Interviewer: The starting design is a 65-residue minibinder against a transporter from Pseudomonadota, possibly a single domain of it.

The target sequence is: MKISARNVFEGNISAITAGPVSAEVELTTVGGDRIVGTITQASAASLGLAVGKPAVALVKASSVMVMTDGSDVQLSARNCLAGSVKKYVPGPVSAEVVIGLPGGAEIFASITREAAGDLGIKEGLSATAVIKASSVIIGARR

The starting binder is: SGIWYFALEPGGGGDTIRVIAEFMLEHYPADEVVESFAEQIEEEGVSPEDAEEYMDAVEAAVAAQ

Here is the predicted structure of the unmutated complex.
């Protein structure tokens, strides 16, 4: 019940781009969502990562940024998942934002109450979940 | 039923380990999760300071269940 990585993406590895020190790993979920994470090349080897392998990506809600009206903005974050706000739960300091993706998946973001107000967060608003590849925790199945 | 495996990335810290442990606890008994982390920490040669931090995070995840 209480899990700090509110976002669990299960799927299969669809791409690996290996560099000398690190690897970029793309996971594709059953719903068609693509999540990119970075790990060290040593970790990719120890996990036996290969295209087609079942994998999971874990992302903390606090690691999900929320962007609204992102036209003309270029970001270094590899994961920009466009959707709409399905649920907004403001607290006194923080707020929970649930973004629904076209394929039916939901992304959970925990942002400050002030940021939610500045962004005009409300149910139905178009919003993009922004996640750095380095914030994605990659697991694999043997 | 396959087993999930995660890498112990340098610089990940106890917060990352806690996230992983919480995920594994939804799939496996606590004693198996604790043993799995302890074995992996030893196998990968994690520093004593990091090992203590990681196992503290695992035990915190177990206690919160």
């Amino acid at each position: 019940m209480k899990i700090s990585a509110r976002n669990v993406f299960e799927g299969n590895i669809s791409a690996i781009t290996a560099g000398p020190v690190s690897a970029e790993v793309e996971l594709t979920t059953v719903g068609g969502d693509r999540i990119v994470g970075t790990i060290t090349q040593a970790s990719a080897a120890s996990l036996g990562l290969a295209v087609g392998k079942p994998a999971v990506a874990l992302v903390k809600a606090s690691s999900v940024m929320v962007m609204t009206d992102g036209s003309d903005v270029q970001l270094s974050a590899r994961n920009c998942l466009a959707g709409s706000v399905k649920k907004y739960v403001p607290g006194p300091v923080s707020a929970e934002v649930v973004i629904g993706l076209p394929g039916g998946a939901e992304i959970f973001a925990s942002i400050t109450r002030e940021a939610a107000g500045d962004l005009g967060i409300k149910e139905g608003l178009s919003a993009t979940a922004v996640i750095k590849a380095s914030s994605v925790i990659i697991g694999a199945r043997r | 039923s396959g087993i999930w495996y995660f890498a112990l990335e340098p610089g990940g810290g106890g917060d990352t380990i806690r996230v992983i442990a919480e995920f594994m606890l939804e799939h496996y008994p606590a004693d198996e999760v604790v043993e799995s982390f302890a074995e992996q920490i030893e196998e990968e040669g994690v520093s004593p300071e990091d090992a203590e931090e990681y196992m503290d995070a695992v035990e915190a995840a177990v206690a919160a269940q």

How does the binder sit?

Designer: All the structures and binding effects here are computed, not measured. The binder's first strand runs along the target's last, with a backbone hydrogen bond from binder Tyr5 to target Ala140. Binder Trp4 and Phe6, with Val19, Ile20 and Phe23 from the first helix, cover a hydrophobic patch that includes target Val56, Leu58 and Ile137. In the binder's connecting loop, Glu9 hydrogen-bonds to target Thr40 and Ser43.

Interviewer: Binder Phe6 rests against target Val56, Leu58 and Ile137 through Gly139. How does F6Y look for binding?

Designer: Poor; predicted binding deteriorates, so the start remains our reference, the best design so far. The tyrosine cannot be placed reliably in the model. One possibility is that its hydroxyl is costly to bury among hydrophobic side chains.

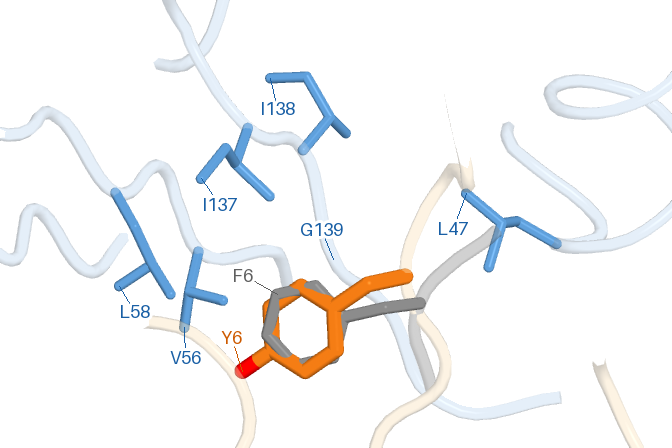
F6Y near target Val56, Leu58 and Ile137, with the old side chain gray, the new one orange and target residues blue. Only one of the repeated predictions is pictured each time, with dashes for its possible hydrogen bonds; the text goes by what most predictions agree on, which may be fewer bonds.

Interviewer: Binder Tyr5 pairs with target Ala140 and leans on Arg142. Would the Y5W variant bind better or worse than the reference?

Designer: Better, by prediction, so Y5W is carried forward. Tryptophan keeps both contacts, and its broader ring may suit the arginine's flat charged group. Nearby, binder Ala7 shifts from target Ser43 and Leu47 to Ile39 and gains a backbone hydrogen bond with target Ile138.

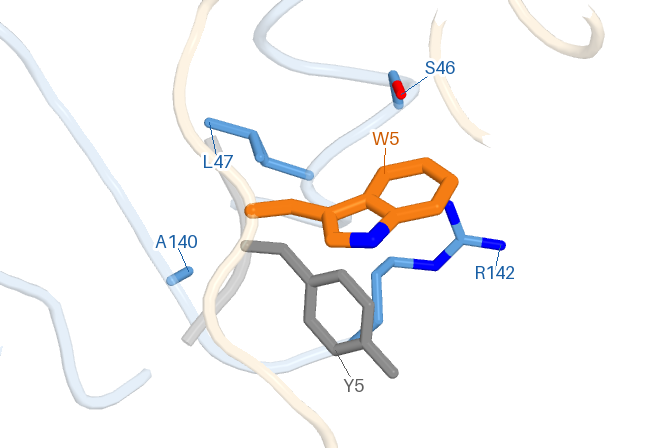
Y5W beside target Ala140 and Arg142.

Interviewer: Binder Phe6 sits on the hydrophobic patch, while Glu9 bonds to target Thr40 and Ser43. Should I expect F6Y with E9V to boost binding?

Designer: No, expect a steep decline. Binder Tyr6 only grazes the target, and Val9 meets target Ser134 without the glutamate's hydrogen bonds. Both mutations may contribute, since each disturbs a well-connected position.

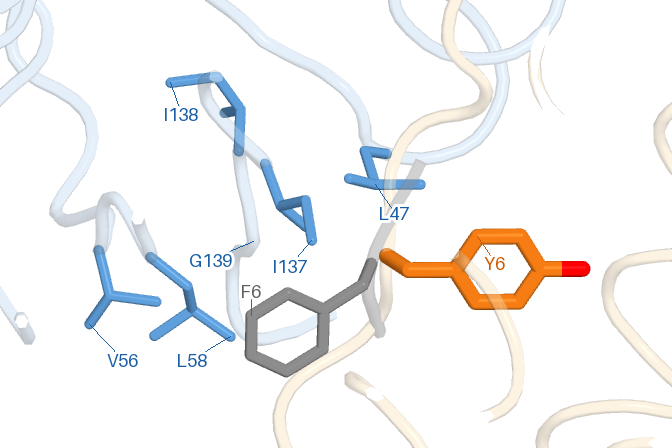
F6Y with target Leu47, Ile138 and Gly139.

Interviewer: In the binder's first helix, Thr16 touches target Ile137, and His27 has no steady partner. What is your verdict on T16D with H27Q: a help, a hindrance or neither?

Designer: A help to predicted binding, and both join the reference. Binder Asp16 still touches target Ile137, while Gln27 brushes target Arg141. Salt bridges appear from binder Glu26 to target Arg6 and from binder Glu39 to target Arg142. An acid near target Lys60 may be favorable, but neither mutation can be credited alone.

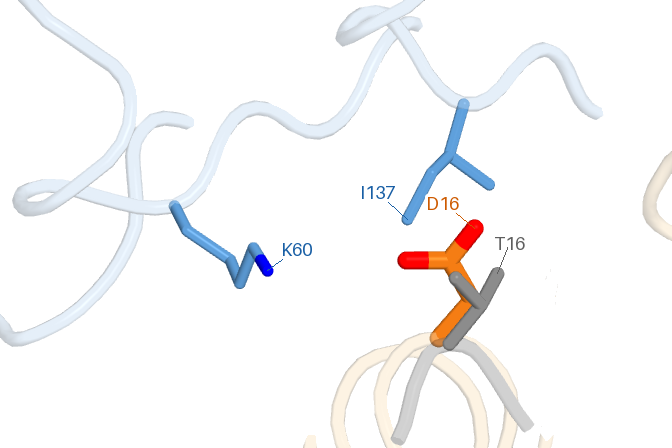
T16D near target Lys60 and Ile137.

Interviewer: Binder Trp5 contacts target Ala140 and Arg142, and binder Gln27 just reaches target Arg141. Is the interaction likely to be reinforced by W5Y with Q27Y?

Designer: No, it is predicted to be badly undermined. Binder Tyr5 keeps those contacts and adds target Leu47, and binder Tyr27 hydrogen-bonds to target Glu10. However, the backbone bonds from binder Ile3 to target Arg142 and from binder Ala7 to target Ile138 disappear. Poorer strand pairing may be the cost, though the blame cannot be divided.

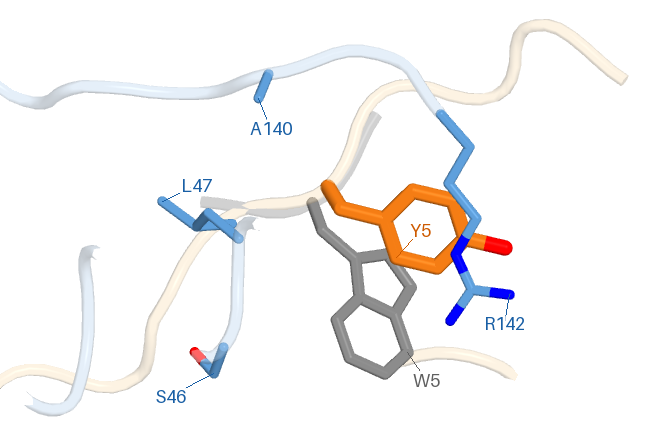
W5Y beside target Leu47, Ala140 and Arg142.

Interviewer: Binder Phe23 covers target Val8 and Leu58, and Glu44, in the binder's second helix, hydrogen-bonds to target Ser46. How does F23M with E44L look?

Designer: Very poor; modelled binding deteriorates sharply. Methionine keeps both partners and adds target Arg6, while leucine makes no lasting contact. Losing the rigid ring, the hydrogen bond or both could be responsible.

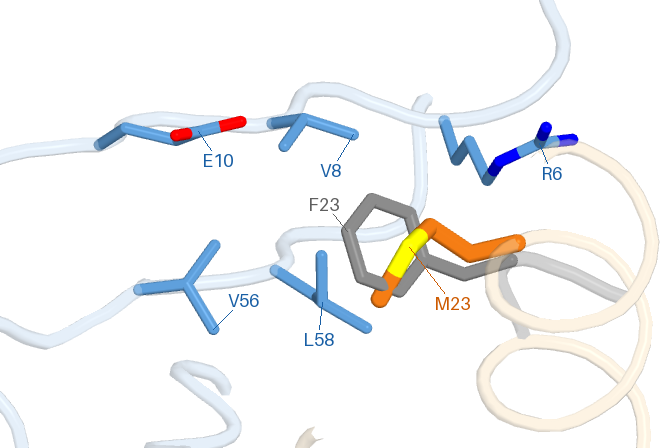
F23M with target Arg6, Val8 and Leu58.

Interviewer: Binder Glu9 touches target Ile39 and bonds to target Ser43 and the backbone of Thr40. Would E9T bind better or worse than the reference?

Designer: Far worse, the prediction says. Threonine only skims target Thr38 through Thr40, Ser134 and Val136. It is probably too short to replace the glutamate's hydrogen bonds, and new ones from the backbone of binder Leu8 do not appear to compensate.

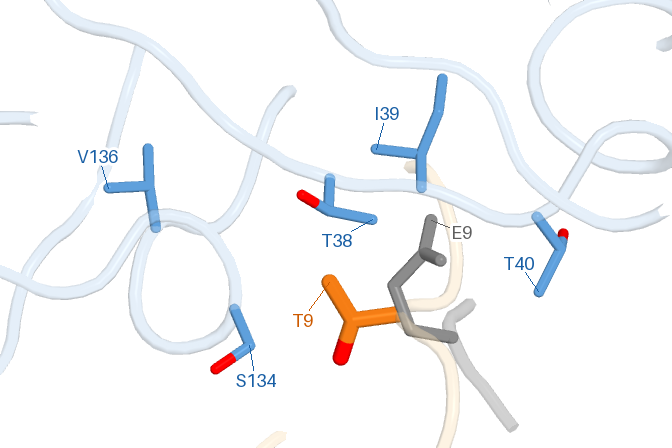
E9T near target Thr38, Ile39 and Thr40, with the old binder laid onto the new pose.

Interviewer: Gly12, in the binder's loop, has no steady target contact. Should I expect G12M to boost binding?

Designer: Yes, a boost is predicted, and G12M is kept. Methionine settles against target Ile137, which binder Asp16 and Val19 cease to touch, and binder Glu9 regains contacts with target Thr40. A flexible hydrophobic side chain plausibly covers the isoleucine better than an aspartate does.

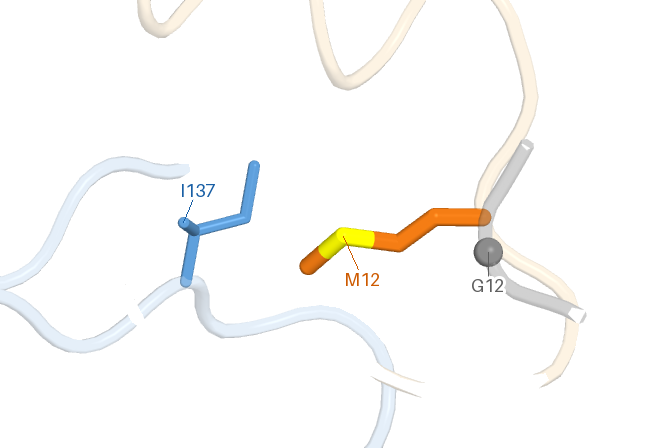
G12M beside target Ile137.

Interviewer: Ile3, on the binder's strand, lies against target Arg142 and pairs with its backbone. Is I3E a help, a hindrance or neither?

Designer: Neither, really; computed binding is about level, so the reference stands. Glutamate keeps the backbone bond but gives up the packing, which suggests that the main chain matters more here than the side chain.

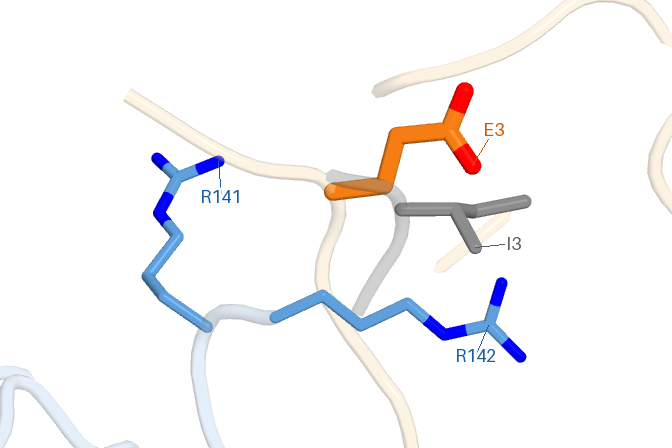
I3E near target Arg141 and Arg142.

Interviewer: In the current reference, binder Asp16 forms a salt bridge with target Lys60. Is D16R likely to reinforce the interaction?

Designer: No, it is expected to undermine it. Arginine touches target Ile137 and bonds to the backbone of target Ser134, but the salt bridge goes, and binder Met12 loses its hold on that isoleucine. Placing a positive charge near the lysine is a likely penalty.

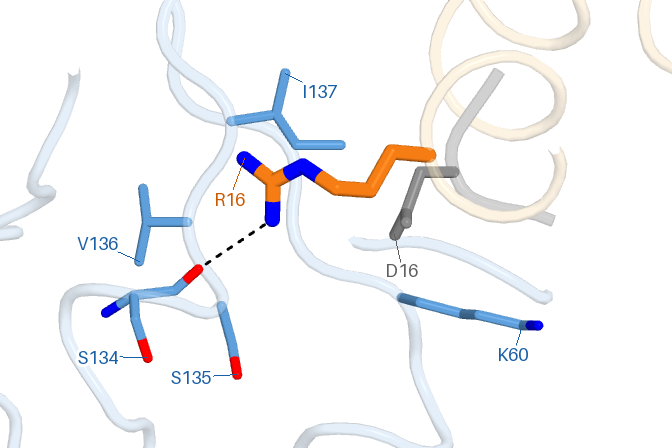
D16R with target Lys60, Ser134 and Ile137.

Interviewer: Binder Gly2 bonds through its backbone to target Arg141, and binder Glu9 bonds to target Thr40 and Ser43. How does G2W with E9W look?

Designer: Very poor; predicted binding falls a long way. Binder Trp2 keeps its bond and rests on the arginine. Binder Trp9 lies against target Thr38, Ile39 and Ser134 without hydrogen bonds. Given E9T, I suspect the missing glutamate, although this pair does not isolate it.

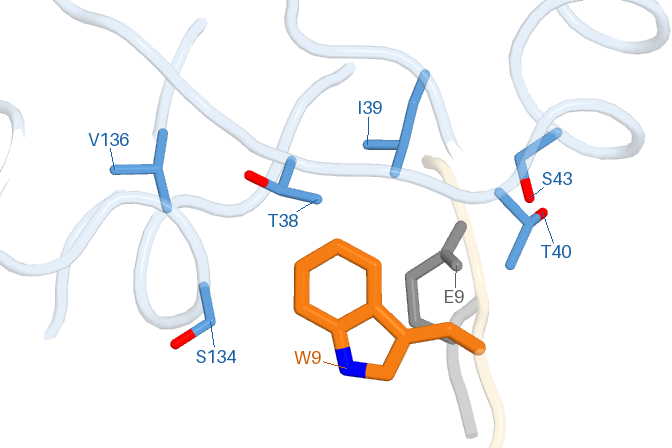
E9W near target Thr38, Ile39, Thr40 and Ser134.

Interviewer: Ala64, in the binder's third helix, makes no regular contact with the target. Would A64L bind better or worse than the reference?

Designer: Neither; it is predicted to be about the same and is not kept. Leucine also finds no steady partner, which probably explains the indifference.

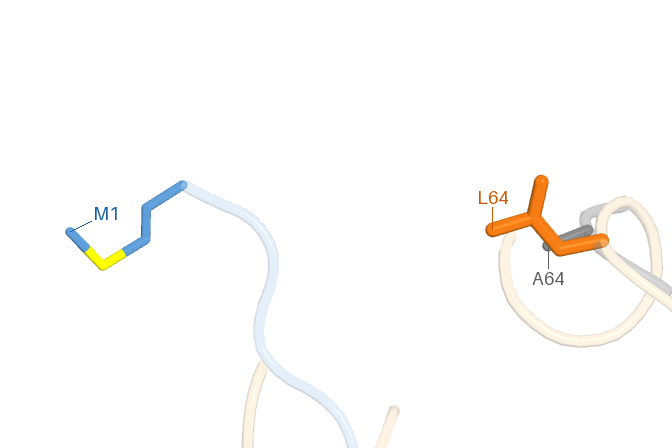
A64L with target Met1.

Interviewer: Binder Ala7 touches target Ile39 and pairs with Ile138, while binder Arg18 has no stable target contact. Should I expect a boost from A7G with R18M?

Designer: No, expect binding to decline. Glycine keeps the backbone bond but loses target Ile39, and methionine stays unengaged. The missing methyl group and a looser loop could explain it, but an effect of R18M on the first helix is also possible.

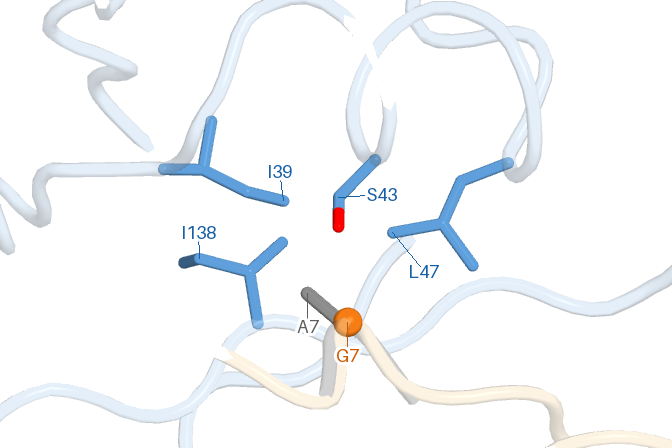
A7G beside target Ile39 and Ile138.

Interviewer: Phe37, in the binder's second helix, has no steady contact with the target. What is your verdict on F37L?

Designer: A help, according to the prediction, and this variant becomes the reference. Leucine has no steady target contact either. Binder Phe6 even loses target Ile137, and binder Glu39 its bridge to target Arg142, so the contacts do not explain the gain.

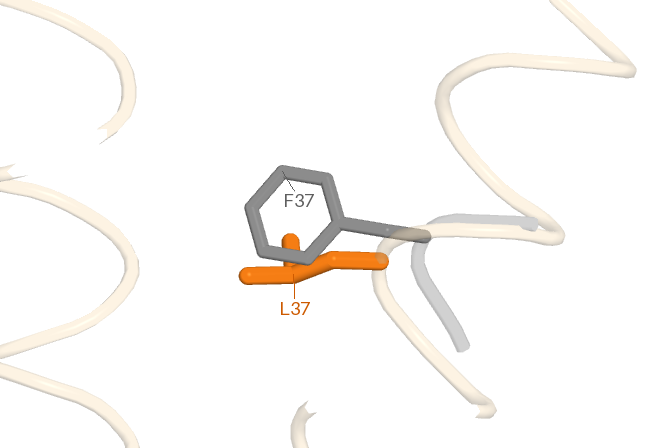
F37L, with no target residue close enough to be drawn.

Interviewer: Binder Ala7 still meets target Ile39 and the backbone of Ile138. Is A7Y likely to reinforce the interaction?

Designer: No, the modelled interaction is severely undermined. Tyrosine keeps the backbone bond and spreads over target Ile39, Ser43, Leu47, Leu49 and Ile138 through Ala140. Yet binder Glu9 loses its hydrogen bond to target Ser43. The ring probably crowds a space suited to a small residue, despite all the added contact.

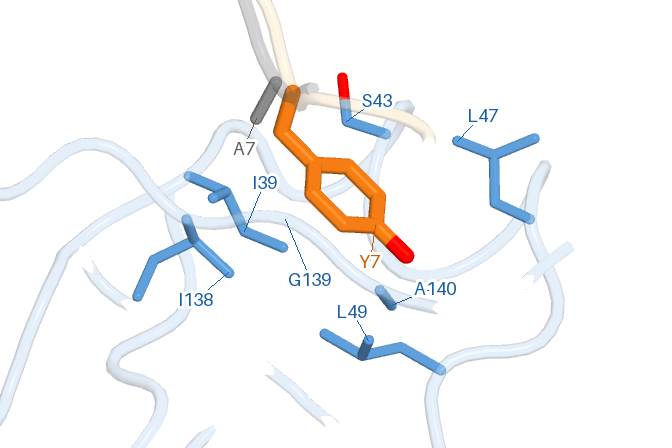
A7Y among target Ile39, Ser43, Leu47 and Ile138.

Interviewer: Binder Gly2 offers a backbone hydrogen bond to target Arg141. How does G2E look for binding?

Designer: Unremarkable, with predicted binding essentially unchanged, so glycine stays. Glutamate gives up that bond and lies against target Arg142, perhaps an even trade at the end of the chain.

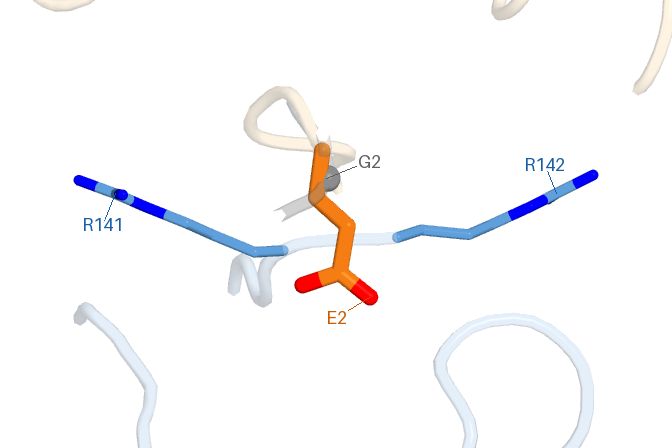
G2E near target Arg141 and Arg142.

Interviewer: Binder Phe23 now covers target Val8, Val56 and Leu58. Would F23Y bind better or worse than the reference?

Designer: Neither; the two are computed to be about equal, and the reference holds. Tyrosine keeps those contacts and adds a hydrogen bond to target Glu10, while binder Ile3 loses its backbone bond to target Arg142. The ring seems to be what counts, with the hydroxyl bringing no net benefit.

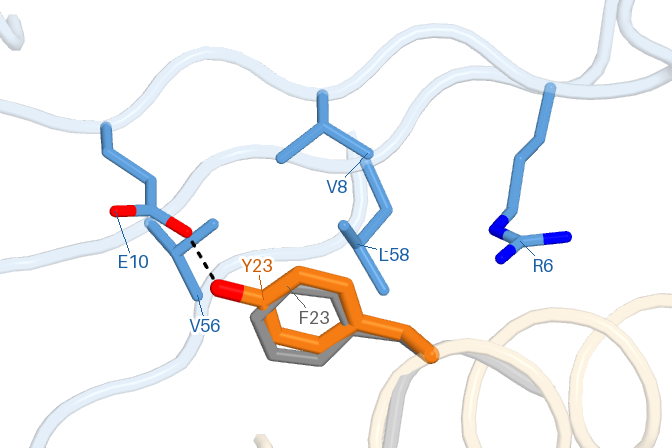
F23Y with target Val8, Glu10, Val56 and Leu58.

Interviewer: Starting from the same phenylalanine on the same patch, should I expect F23L to boost binding?

Designer: No, expect a decline. Leucine touches target Val8 and Leu58 but misses Val56. Binder Ile3 again loses its backbone bond, but that was tolerated with tyrosine, so reduced coverage without the ring is the likelier cause.

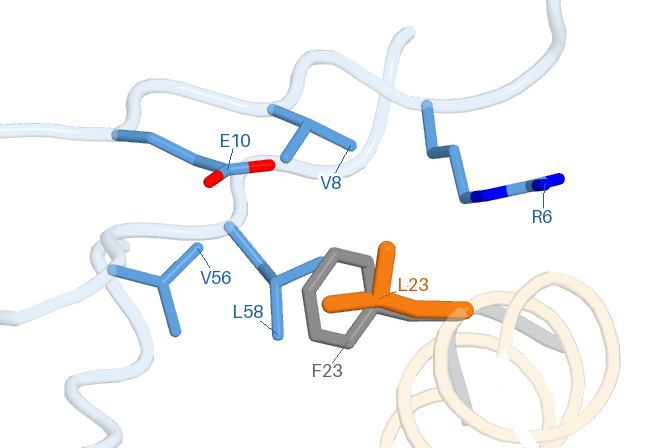
F23L with target Val8, Val56 and Leu58.

Interviewer: Leu8, in the binder's loop, makes only glancing contact with target Ser43. Is L8Q a help, a hindrance or neither?

Designer: A hindrance to predicted binding. Glutamine touches the serine just as lightly, so the contacts offer no clear reason. Leucine may help shape the loop between binder Ala7 and Glu9.

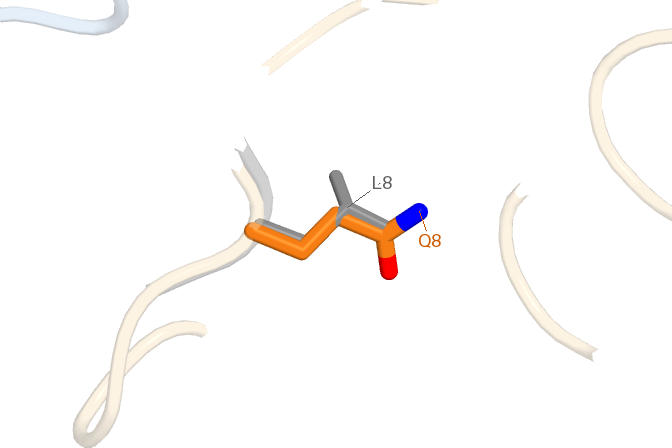
L8Q, with no target residue near enough to be shown.

Interviewer: Which design comes out best overall?

Designer: The one carrying Y5W, G12M, T16D, H27Q and F37L. It is predicted to bind far better than the start, and its interface is modelled with confidence.

Its sequence is: SGIWWFALEPGMGGDDIRVIAEFMLEQYPADEVVESLAEQIEEEGVSPEDAEEYMDAVEAAVAAQ

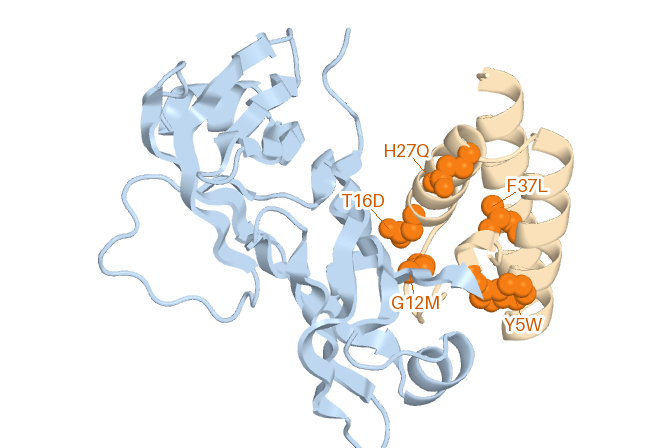
The whole final complex, with the target pale blue, the binder pale orange and the side chains that differ from the start as orange spheres.

Interviewer: What does this target want from a binder?

Designer: The predictions favor backbone pairing from binder positions 3, 5 and 7 to target Arg142, Ala140 and Ile138. Along that stretch of the binder, they prefer tryptophan to tyrosine at 5, phenylalanine to tyrosine at 6, and a small alanine at 7. Just beyond, they favor leucine at 8 and a glutamate at 9 that reaches target Thr40 and Ser43.

They also favor covering the target's hydrophobic patch, with binder Trp4, Phe6, Val19 and an aromatic ring at 23 around target Val56 and Leu58, and binder Met12 and Ile20 on target Ile137. At the rim, acids meet the target's positive charges: binder Asp16 pairs with target Lys60, binder Glu22 and Glu26 with target Arg6, and binder Glu43 with target Arg142. Away from the interface, leucine is preferred to phenylalanine at binder position 37, for reasons that remain unclear.

In the binder, the predictions argue against a hydroxyl on the ring at 6, a positive charge at 16 and losing the ring at 23, and most strongly against adding bulk at 7 or giving up the glutamate at 9.